# An antibody Fv on the helical face of a RelE/ParE toxin

A lone arginine stood out in this site, amid glutamates, aspartates and a stretch of hydrophobic side chains. The site was mostly helical, with a strand at one edge, and belonged to a bacterial RelE/ParE family toxin from a type II toxin-antitoxin system. Every structure and binding verdict here came from computation rather than experiment.

Target sequence: MPLLPIEFLPDAIAEAREAHQWYAQRSESAAERFMDELDVAIEAIQRSPERMAAYLHGTQRYLLKRFPYVIVFRVTGELIQVIAVAHGRQRPGYWQRRAK

Starting Fv: VH: QVQLVQSGAEVKKPGSSVKVSCKASGGTLKHSVVGWVRQAPGQGLEWVGSVAIRSGTTNYARKFQGRVTITADKSSNIAYMELTSLRFEDTAVYYCARGHGYGILQELSGVEPALDVWGQGTTVTVSS VL: QSALTQPPSASGSPGQSVTISCTGTYNDVGDLDYVSWYQQHAGKVPKLMIFEVSKRPSGVPDRFSGSKSGNTASLTVSGLQAEDEADYYCSSSIISVKERVFGGGTKLTVL

Computed backbone of the complex, before any changes:
């Protein structure tokens, strides 16, 4: 089956980059595992976006397994749009304005 | 940590081709870009191109388009740069360098990452 | 000519500060958010000193700092030491064409 295209908002890319840089400063292996989980997450979201858990403000979410991050996304037409890569410390829904 | 080891020096005739290898040890290139940068004698650094190891996606400087092919074998942590139709002006030290480490994010953003680990360089001399 | 312009040389005495500029010469170099700086001693491989404008890799002394304003990025070397004598290159990603470009380099001399 063809997969829906996925894009990240610039703020979501920045959040994921900052997370990766944080782990890379402490452990190259942790940074590698973070990127492995991000790959797995993107593949899972593309494969079955409709089956991912509902979240705030009409979005859906995917929780990373070994890292305290949630991928927040929505499907708009035939496109998956990642709104945020949010750390568990962040205020829930702080990204709401991006979803408009 | 990660070290990049390049293949040895090459002496080539005009019109021929050269293929330089770049192997990582002490870590993986899986989520990295390998960039290729050359430096002619007495000159500055010149970007040739790159390959994202994750996908095999390549970007080439316009100057080299049509003459350069950059490839990767992600299972063995090796990248290659092949330059064809060699000219005297291609005489340079060719470096590989790692752009760590955004994996798919780098590909989605289109940003060529900074080059944080450099190989020792491979001298390519084009001489008749 | 490079899309990034650097002065060909700079100099300072030990203990002084020196700033090396890197100016974009084309509109599509953008806002220089991804500028990096490389140090190269004679006969040696380049070493990353600054990335993403102002971030230092582990092991780079804090007397090396980076900044930008408009289409100009700057590398400042404070507390100049003899071992800082080297060539310095700025570099940037050009997102619109998915390329990387280097400036022409600046030879820093410590007097």
């Amino acid at each position: 089956m063809p997969l829906l295209p996925i894009e990240f908002l610039p703020d979501a890319i920045a959040e994921a980059r900052e997370a990766h840089q944080w782990y890379a400063q402490r452990s190259e292996s942790a940074a590698e595992r973070f990127m492995d989980e991000l790959d797995v997450a993107i593949e899972a979201i593309q494969r079955s976006p409709e089956r991912m858990a509902a979240y705030l403000h009409g979005t859906q979410r995917y929780l990373l397994k070994r890292f305290p991050y949630v991928i927040v996304f929505r499907v708009t037409g035939e496109l998956i749009q990642v709104i945020a890569v949010a750390h568990g410390r962040q205020r829930p829904g702080y990204w709401q304005r991006r979803a408009k | 940590q990660v070290q990049l080891v390049q293949s040895g020096a090459e002496v080539k005739k005009p019109g021929s081709s050269v293929k330089v290898s770049c192997k990582a040890s002490g870590g993986t290139l899986k989520h990295s870009v390998v960039g290729w940068v050359r430096q002619a004698p007495g000159q500055g650094l010149e970007w040739v191109g790159s390959v994202a190891i994750r996908s095999g996606t390549t970007n080439y400087a316009r100057k080299f388009q049509g003459r350069v092919t950059i490839t990767a074998d992600k299972s063995s942590n090796i990248a290659y740069m092949e330059l064809t139709s060699l000219r005297f002006e291609d005489t340079a030290v060719y470096y590989c360098a790692r752009g760590h480490g955004y994996g798919i994010l780098q590909e989605l953003s289109g940003v060529e990452p900074a080059l944080d680990v450099w190989g020792q360089g491979t001298t390519v001399t084009v001489s008749s | 000519q490079s899309a990034l312009t650097q002065p060909p040389s700079a100099s300072g005495s030990p203990g002084q500060s020196v700033t090396i500029s890197c100016t974009g010469t084309y509109n599509d170099v953008g806002d220089l958010d991804y500028v990096s700086w490389y140090q190269q001693h004679a006969g040696k491989v380049p070493k990353l000193m600054i990335f993403e404008v102002s971030k230092r890799p582990s092991g780079v002394p804090d007397r090396f700092s980076g900044s930008k304003s408009g289409n100009t990025a700057s590398l400042t070397v404070s507390g100049l030491q003899a071992e800082d004598e080297a060539d310095y290159y700025c570099s940037s990603s050009i997102i619109s064409v998915k390329e990387r470009v280097f400036g022409g380099g600046t030879k820093l001399t410590v007097l």

Numbering runs sequentially along each chain, not by an antibody scheme. Binder residues are marked VH or VL, and unmarked residues belong to the target. Each trial was compared with the reference, the best design up to that point.

## CDR-H3 along the helices

Trial 1 introduced VH G101D in CDR-H3 and was predicted to be severely damaging. The glycine had hydrogen-bonded to His20 through its backbone, whereas the variant could not be placed reliably on the target. An aspartate may have crowded this close approach or restricted the loop's backbone.

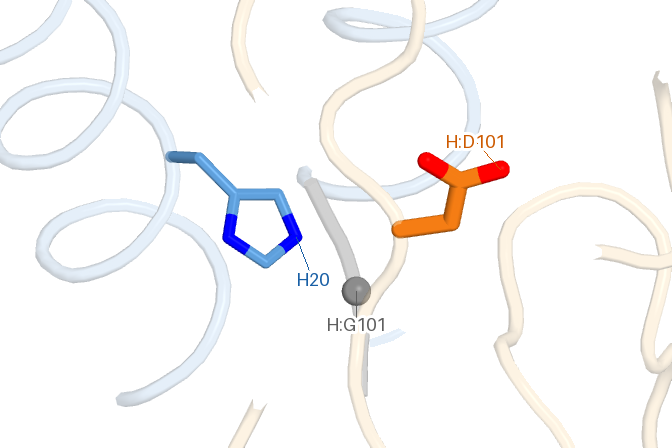
VH G101D beside His20, with the variant laid onto the earlier pose, the old side chain gray, the new one orange and target residues blue. In every panel, a dashed line is a polar contact in that particular model; the discussion ignores those that don't recur across predictions.

Trial 2 paired VH S109R in CDR-H3 with VL Y34F in CDR-L1, a combination predicted to be highly damaging. The serine had rested against Ile13, and the tyrosine had lain against Arg17 and hydrogen-bonded to it. No dependable binding mode remained. Added bulk and charge, or the missing hydroxyl, could have been responsible.

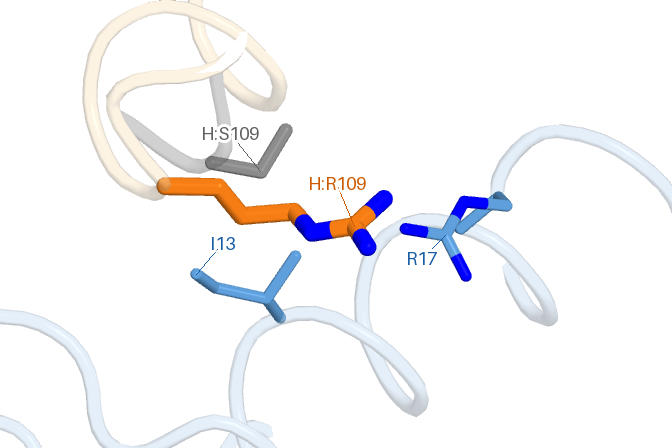
VH S109R, shown with Ile13 and Arg17.

In trial 3, VH G101N came with VL K55N in CDR-L2, and the predicted damage was again severe. The glycine's bond to His20 and the lysine's to Gln21 gave way to an uncertain complex. The result fitted a need for glycine at VH 101, although the shorter VL side chain might also have failed to reach its partner.

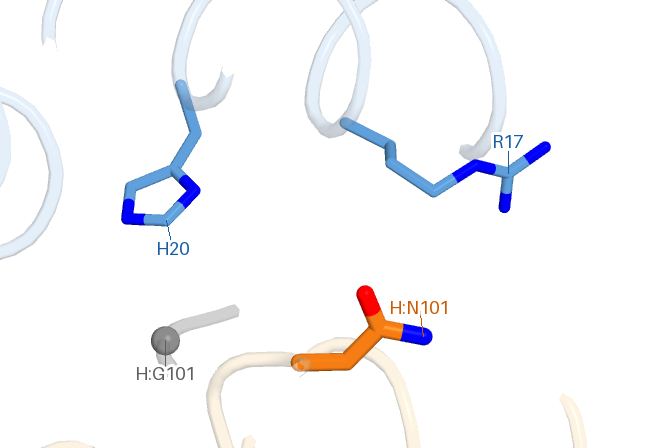
VH G101N, shown with Arg17 and His20.

VH R98N, at the base of CDR-H3, was predicted to be strongly damaging in trial 4. The arginine had formed a salt bridge with Glu28, and the variant found no convincing placement. Asparagine, short and neutral, could supply neither the reach nor the charge for that pairing.

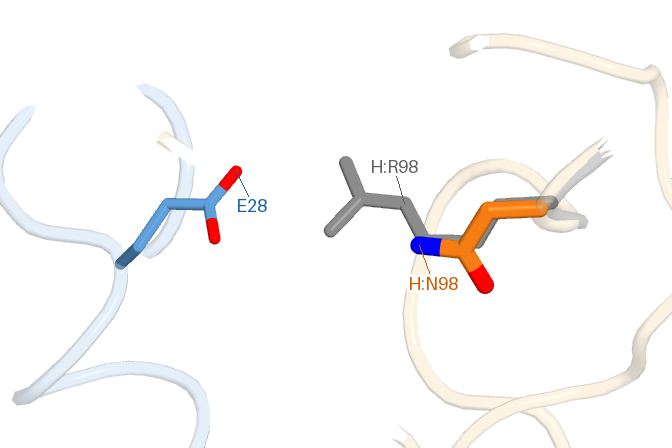
VH R98N near Glu28, with the variant laid onto the earlier pose.

Trial 5 made VH G103I in the middle of CDR-H3, with a very damaging predicted effect. The glycine had only grazed Met35, yet with isoleucine the model could not settle on a complex. So faint a contact explained little; the branched hydrophobic side chain perhaps disturbed the loop's shape.

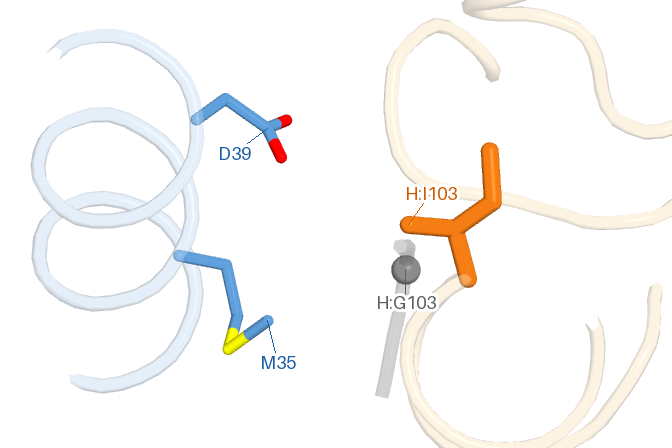
VH G103I, shown with Met35 and Asp39.

Trial 6 combined VH H100K in CDR-H3 with VL Y34D and was predicted to be severely damaging. The histidine ring had lain against His20 and the tyrosine ring against Arg17. Replacing both with charged side chains left no credible arrangement, despite the opposite charges available nearby. Neither edit could be singled out.

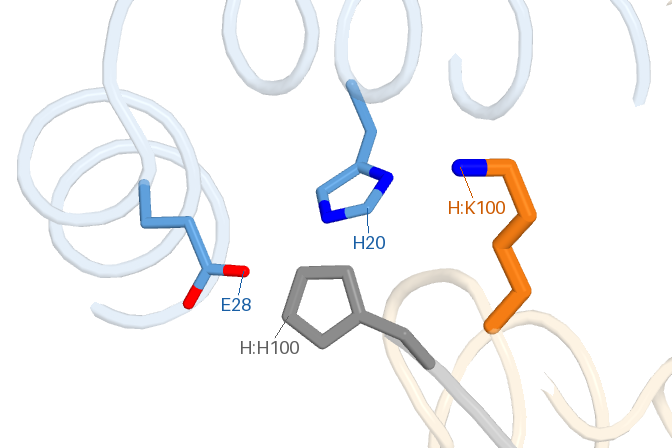
VH H100K with His20 and Glu28, the variant laid onto the earlier pose.

Trial 7 took VH S109R alone, and this too was predicted to be highly damaging. The serine's contact with Ile13 was replaced by no reliable interface, suggesting that a long cation suited this hydrophobic spot poorly. This edit was therefore enough to account for trial 2, leaving the effect of VL Y34F unknown.

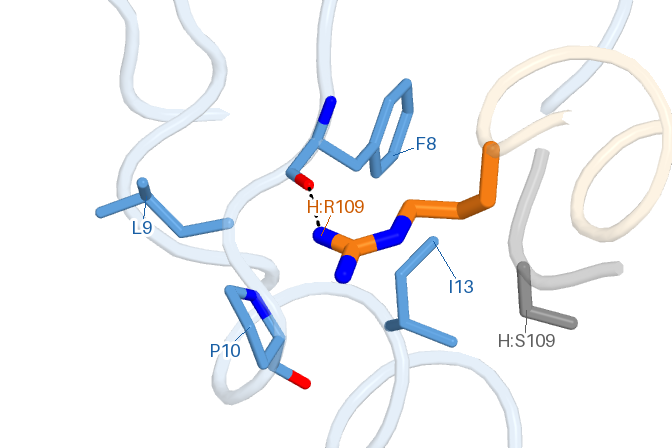
VH S109R, shown with Phe8, Leu9, Pro10 and Ile13.

## The acidic side of the site

VH R98Y, in trial 8, was predicted to be damaging, though less so than asparagine at that position. The salt bridge to Glu28 disappeared, and the tyrosine made no lasting contact with the target. Both substitutions pointed to the value of the positive charge, but the contacts did not explain why tyrosine cost less.

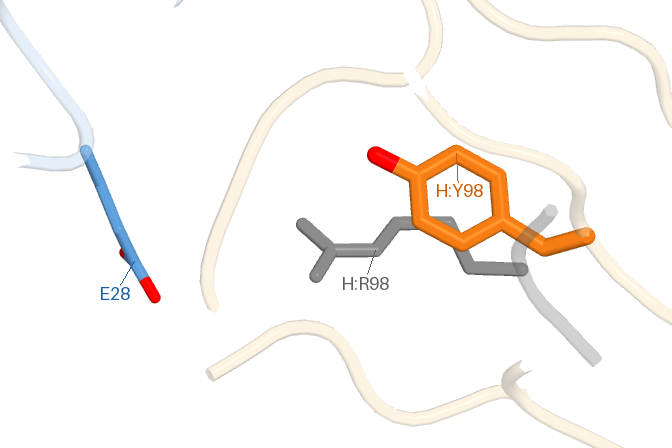
VH R98Y, shown with Glu28.

For trial 9, VH H31M in CDR-H1 was joined by VL E52Q in CDR-L2, and the prediction was one of severe damage. The histidine had touched Met35 and hydrogen-bonded to Asp36, while the glutamate had paired with Arg17 and hydrogen-bonded to Gln21. The variant had no trustworthy pose. Methionine lacked the histidine's hydrogen-bond donor and glutamine lacked the charge, so either loss might have mattered.

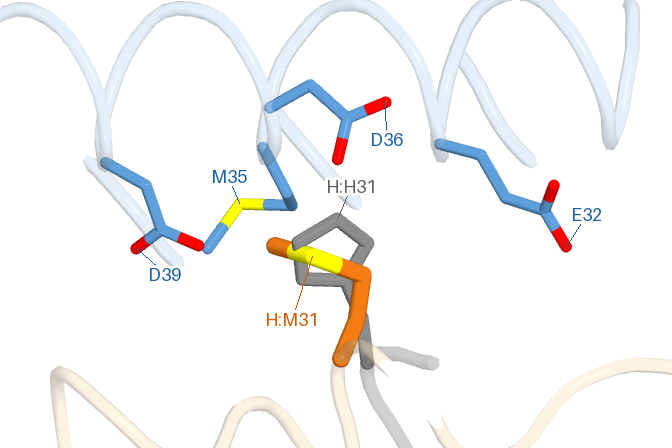
VH H31M, shown with Glu32, Met35, Asp36 and Asp39.

## The centre of the interface

Trial 10 introduced VH H100F, which was predicted to be advantageous and became the reference. Where histidine had met His20, phenylalanine lay against Gln21 and Ala24, a surface that plausibly suited a nonpolar ring.

The neighbouring contacts also changed. VH Tyr102 left Arg17 for Met35 and Leu38, and VH His31 gained a hydrogen bond to Asp39. VH Ile104 lost Ile42, and VH Leu105 lost Met35. The benefit may thus have come partly from a reseating of the loop.

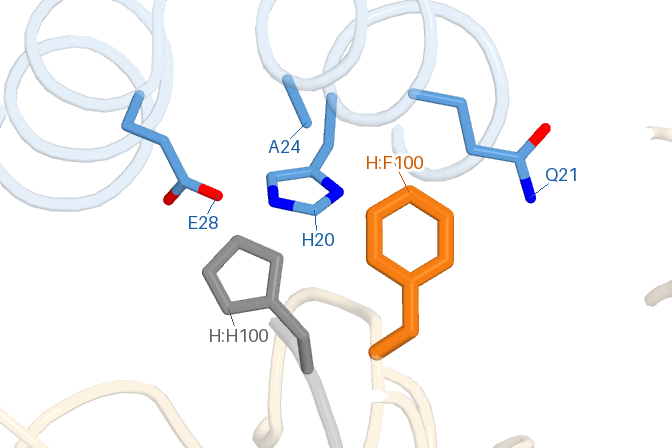
VH H100F, shown with His20, Gln21, Ala24 and Glu28.

In trial 11, the CDR-H3 edit VH Q106D was predicted to be damaging. The glutamine had no persistent partner, and the aspartate gained a salt bridge to Arg17. However, VH Tyr102 returned to Arg17 and Gln21, and VH Gly101 again bonded to His20. VH Phe100 lost Gln21, and VH His31 lost its packing with Asp36 and its bond to Asp39. In this setting, the new ion pair apparently came at the price of the loop's improved seating.

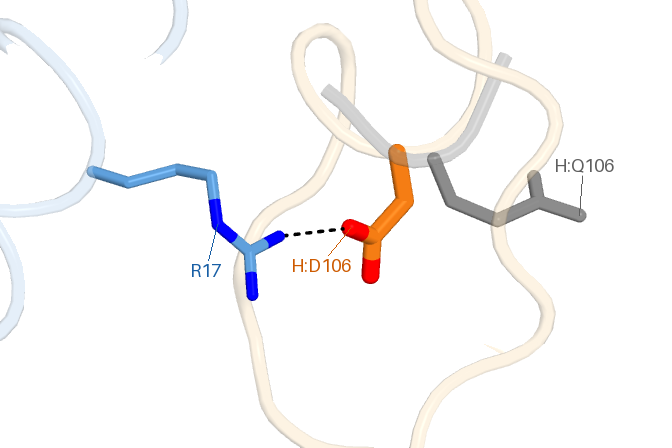
VH Q106D, shown with Arg17.

Trial 12 removed a CDR-H3 hydroxyl through VH Y102F, an edit predicted to be damaging. The tyrosine had nestled among His20, Met35, Leu38 and Asp39, hydrogen-bonding to the side chain and backbone of Asp39. Phenylalanine kept most of the packing and added Phe34, and VH Phe100 picked up His20. The links to Asp39 were gone, however, and the extra packing seemingly could not repay them.

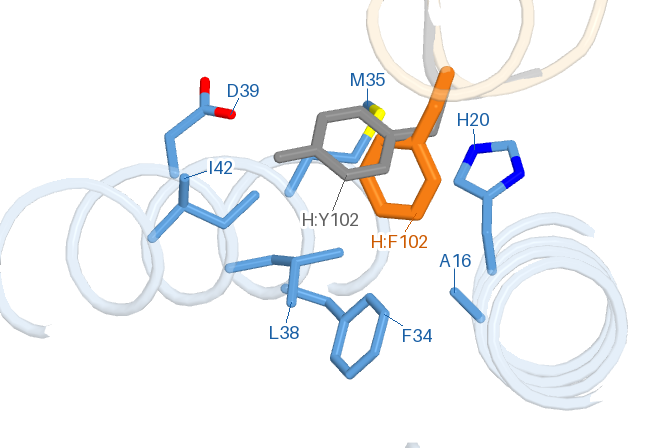
VH Y102F, shown with surrounding residues including His20, Phe34, Met35, Leu38 and Asp39.

VH F100M was predicted to be damaging in trial 13. Methionine held no stable contact where the ring had covered Gln21 and Ala24. VH Arg98 also lost its salt bridge to Glu28, and VH Thr28 lost Glu32. A new bond from VH Tyr102 to the Met35 backbone and relief of a like-charge approach between VL Glu52 and Glu18 did not compensate. A flat, rigid ring seemed to matter beyond hydrophobicity alone.

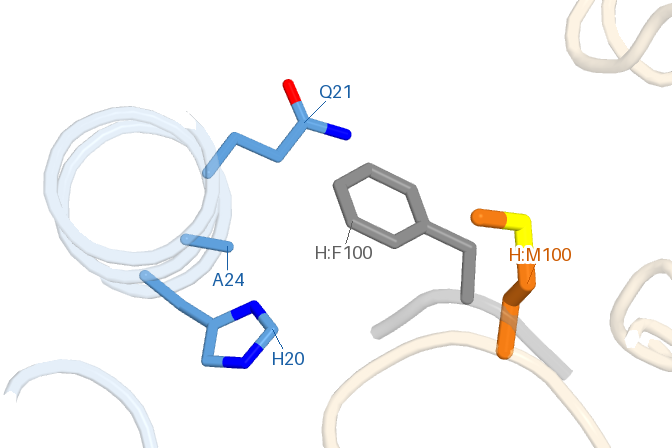
VH F100M, shown with His20, Gln21 and Ala24.

Trial 14 made VH G103D, and its predicted effect was advantageous, so it was carried forward. Neither the glycine nor the aspartate kept a contact with the target. Elsewhere, VH His31 gained a hydrogen bond to Glu32, VH Tyr102 bonded to the Met35 backbone, and VH Ile104 regained Ile42. The aspartate may have acted indirectly by steadying the loop. Isoleucine had behaved very differently here, though in an earlier reference.

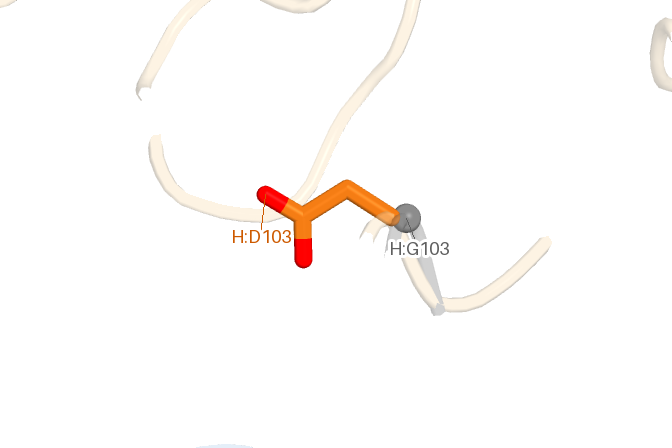
VH G103D, with no target residue close enough to be drawn.

## The flanks of the interface

Trial 15 coupled VH H31Y with the framework edit VL F51L and was predicted to be strongly damaging. The histidine had hydrogen-bonded to Glu32, Asp36 and Asp39. Tyrosine lay against Met35, Asp36 and Asp39 but bonded only to Asp36, and the smaller leucine gave up the phenylalanine's contact with Gln21.

Bonds from VH Tyr102 to the Met35 backbone and from the VL Ser58 backbone to Gln25 also vanished, although VH Phe100 gained His20. With losses on both chains, the cost could not be assigned to one edit.

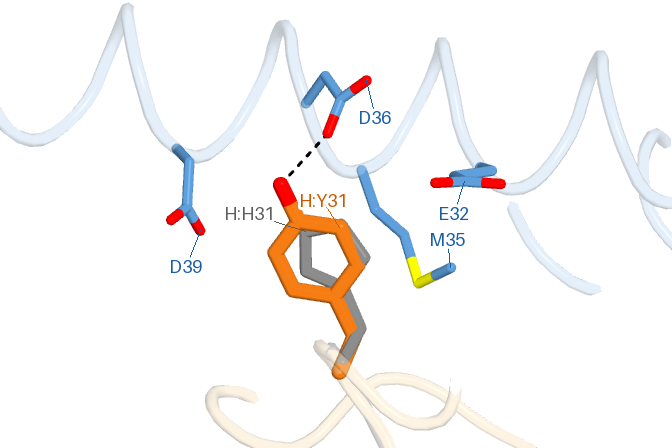
VH H31Y, shown with Glu32, Met35, Asp36 and Asp39.

In trial 16, VL Y34D alone was predicted to be tolerated, with essentially no change, and the reference stayed as it was. By then the tyrosine only brushed Arg17, and the aspartate formed no lasting contact, so little was lost or gained. This did not settle its part in trial 6, when the tyrosine had still been closely engaged.

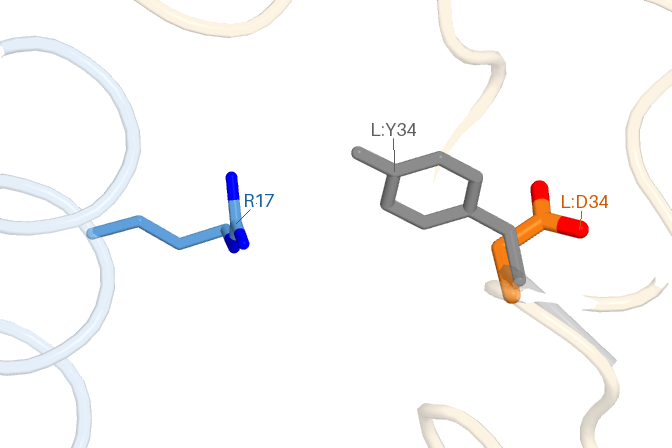
VL Y34D, shown with Arg17.

The CDR-H3 edits VH I104Y and VH Q106D, made together in trial 17, were predicted to be advantageous and gave a new reference. Tyrosine kept the isoleucine's contact with Ile42 and extended to Phe8 on the strand. The aspartate formed a salt bridge with Arg17 where glutamine had been unengaged, and VL Phe51 gained Gln25.

This time the salt bridge came without the losses of trial 11. The larger ring, or the VH Asp103 now present, may have held the loop in place, but neither edit was tested alone against this reference.

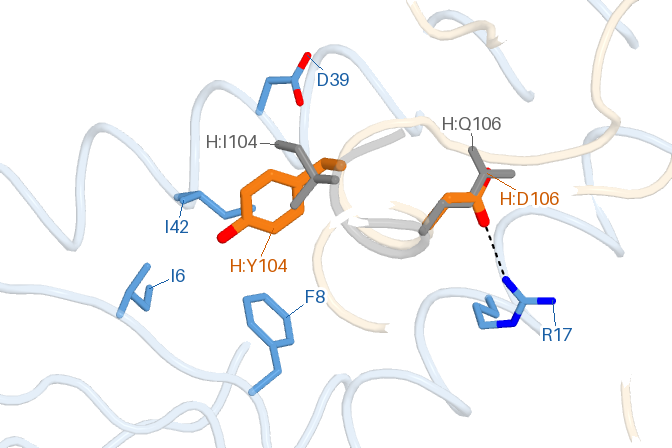
VH I104Y and VH Q106D, shown with Ile6, Phe8, Arg17, Asp39 and Ile42.

Trial 18 combined VH G101P with VL E52L, a pair predicted to be severely damaging. Proline pressed against His20, where glycine had only skimmed His20 and Met35. Leucine removed the like-charge approach to Glu18 but surrendered the salt bridge to Arg17 and the hydrogen bond to Gln21.

The binder shifted on the target. VH Asp103 paired with Arg17, and VH Leu105 and VH Ser109 reached Phe8, while VH Thr28, VH His31 and VH Arg98 lost contacts with Glu32, Asp36 and Glu28, respectively. A stiffened loop, the lost charge or both could have caused the move.

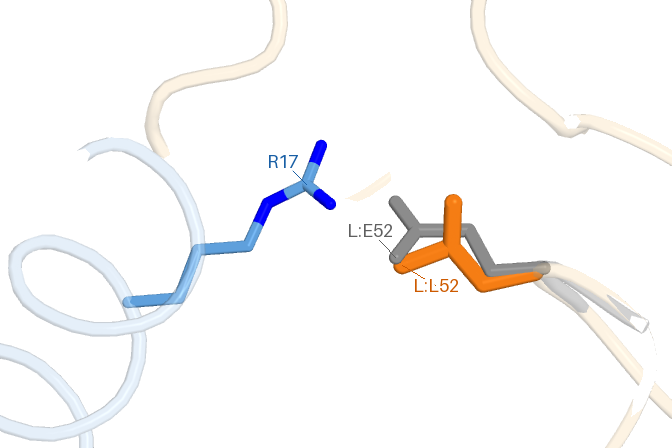
VL E52L beside Arg17, with the old binder laid onto the new pose.

## The interface as a whole

The best design was that of trial 17, carrying VH H100F, G103D, I104Y and Q106D with VL unchanged. It was predicted to bind far better than the starting Fv, and its interface was modelled with confidence.

Final Fv: VH: QVQLVQSGAEVKKPGSSVKVSCKASGGTLKHSVVGWVRQAPGQGLEWVGSVAIRSGTTNYARKFQGRVTITADKSSNIAYMELTSLRFEDTAVYYCARGFGYDYLDELSGVEPALDVWGQGTTVTVSS VL: QSALTQPPSASGSPGQSVTISCTGTYNDVGDLDYVSWYQQHAGKVPKLMIFEVSKRPSGVPDRFSGSKSGNTASLTVSGLQAEDEADYYCSSSIISVKERVFGGGTKLTVL

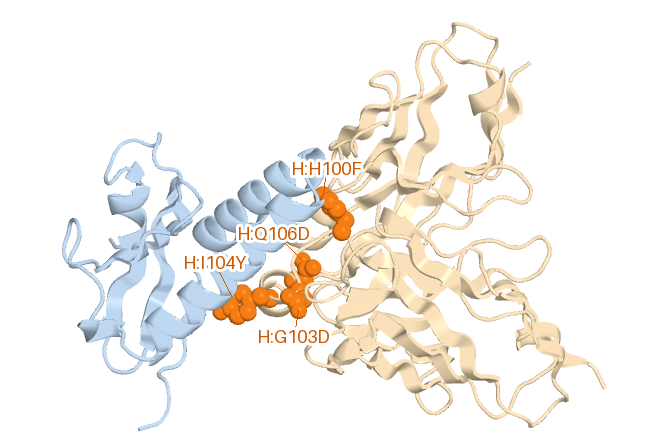
The whole final complex, with the target pale blue, the binder pale orange and side chains that differ from the start as orange spheres.

At the centre, the predictions favored aromatic side chains with distinct jobs. VH Phe100 covered Gln21 and Ala24, while VH Tyr102 combined packing around Met35 and Leu38 with hydrogen bonds to Asp39. VH Tyr104 spanned Phe8 and Ile42, with VH Leu105 and VH Leu108 adding hydrophobic contacts nearby. Aspartate was favored at VH 103 without touching the target.

Around this core, the favored design matched charges. VH Arg98, VH Lys30 and VH Arg54 met Glu28, Asp36 and Asp39, respectively, and VH His31 hydrogen-bonded along the same acidic face. Arg17 was met by VL Glu52 and VH Asp106, although the latter featured in a gain only alongside VH Asp103 and VH Tyr104. VL Phe51 and CDR-L2 held Gln21 and Gln25, with VL Lys55 also pairing with Glu18.

The predictions argued against removing the charge at VH 98, the ring at VH 100 or the hydroxyl at VH 102, and against isoleucine at VH 103 or arginine at VH 109. Every variant that replaced VH Gly101, VH His31 or VL Glu52 fared poorly, though only VH G101D was tested alone. Overall, they favored new contacts that left the existing network of packing and polar bonds largely in place.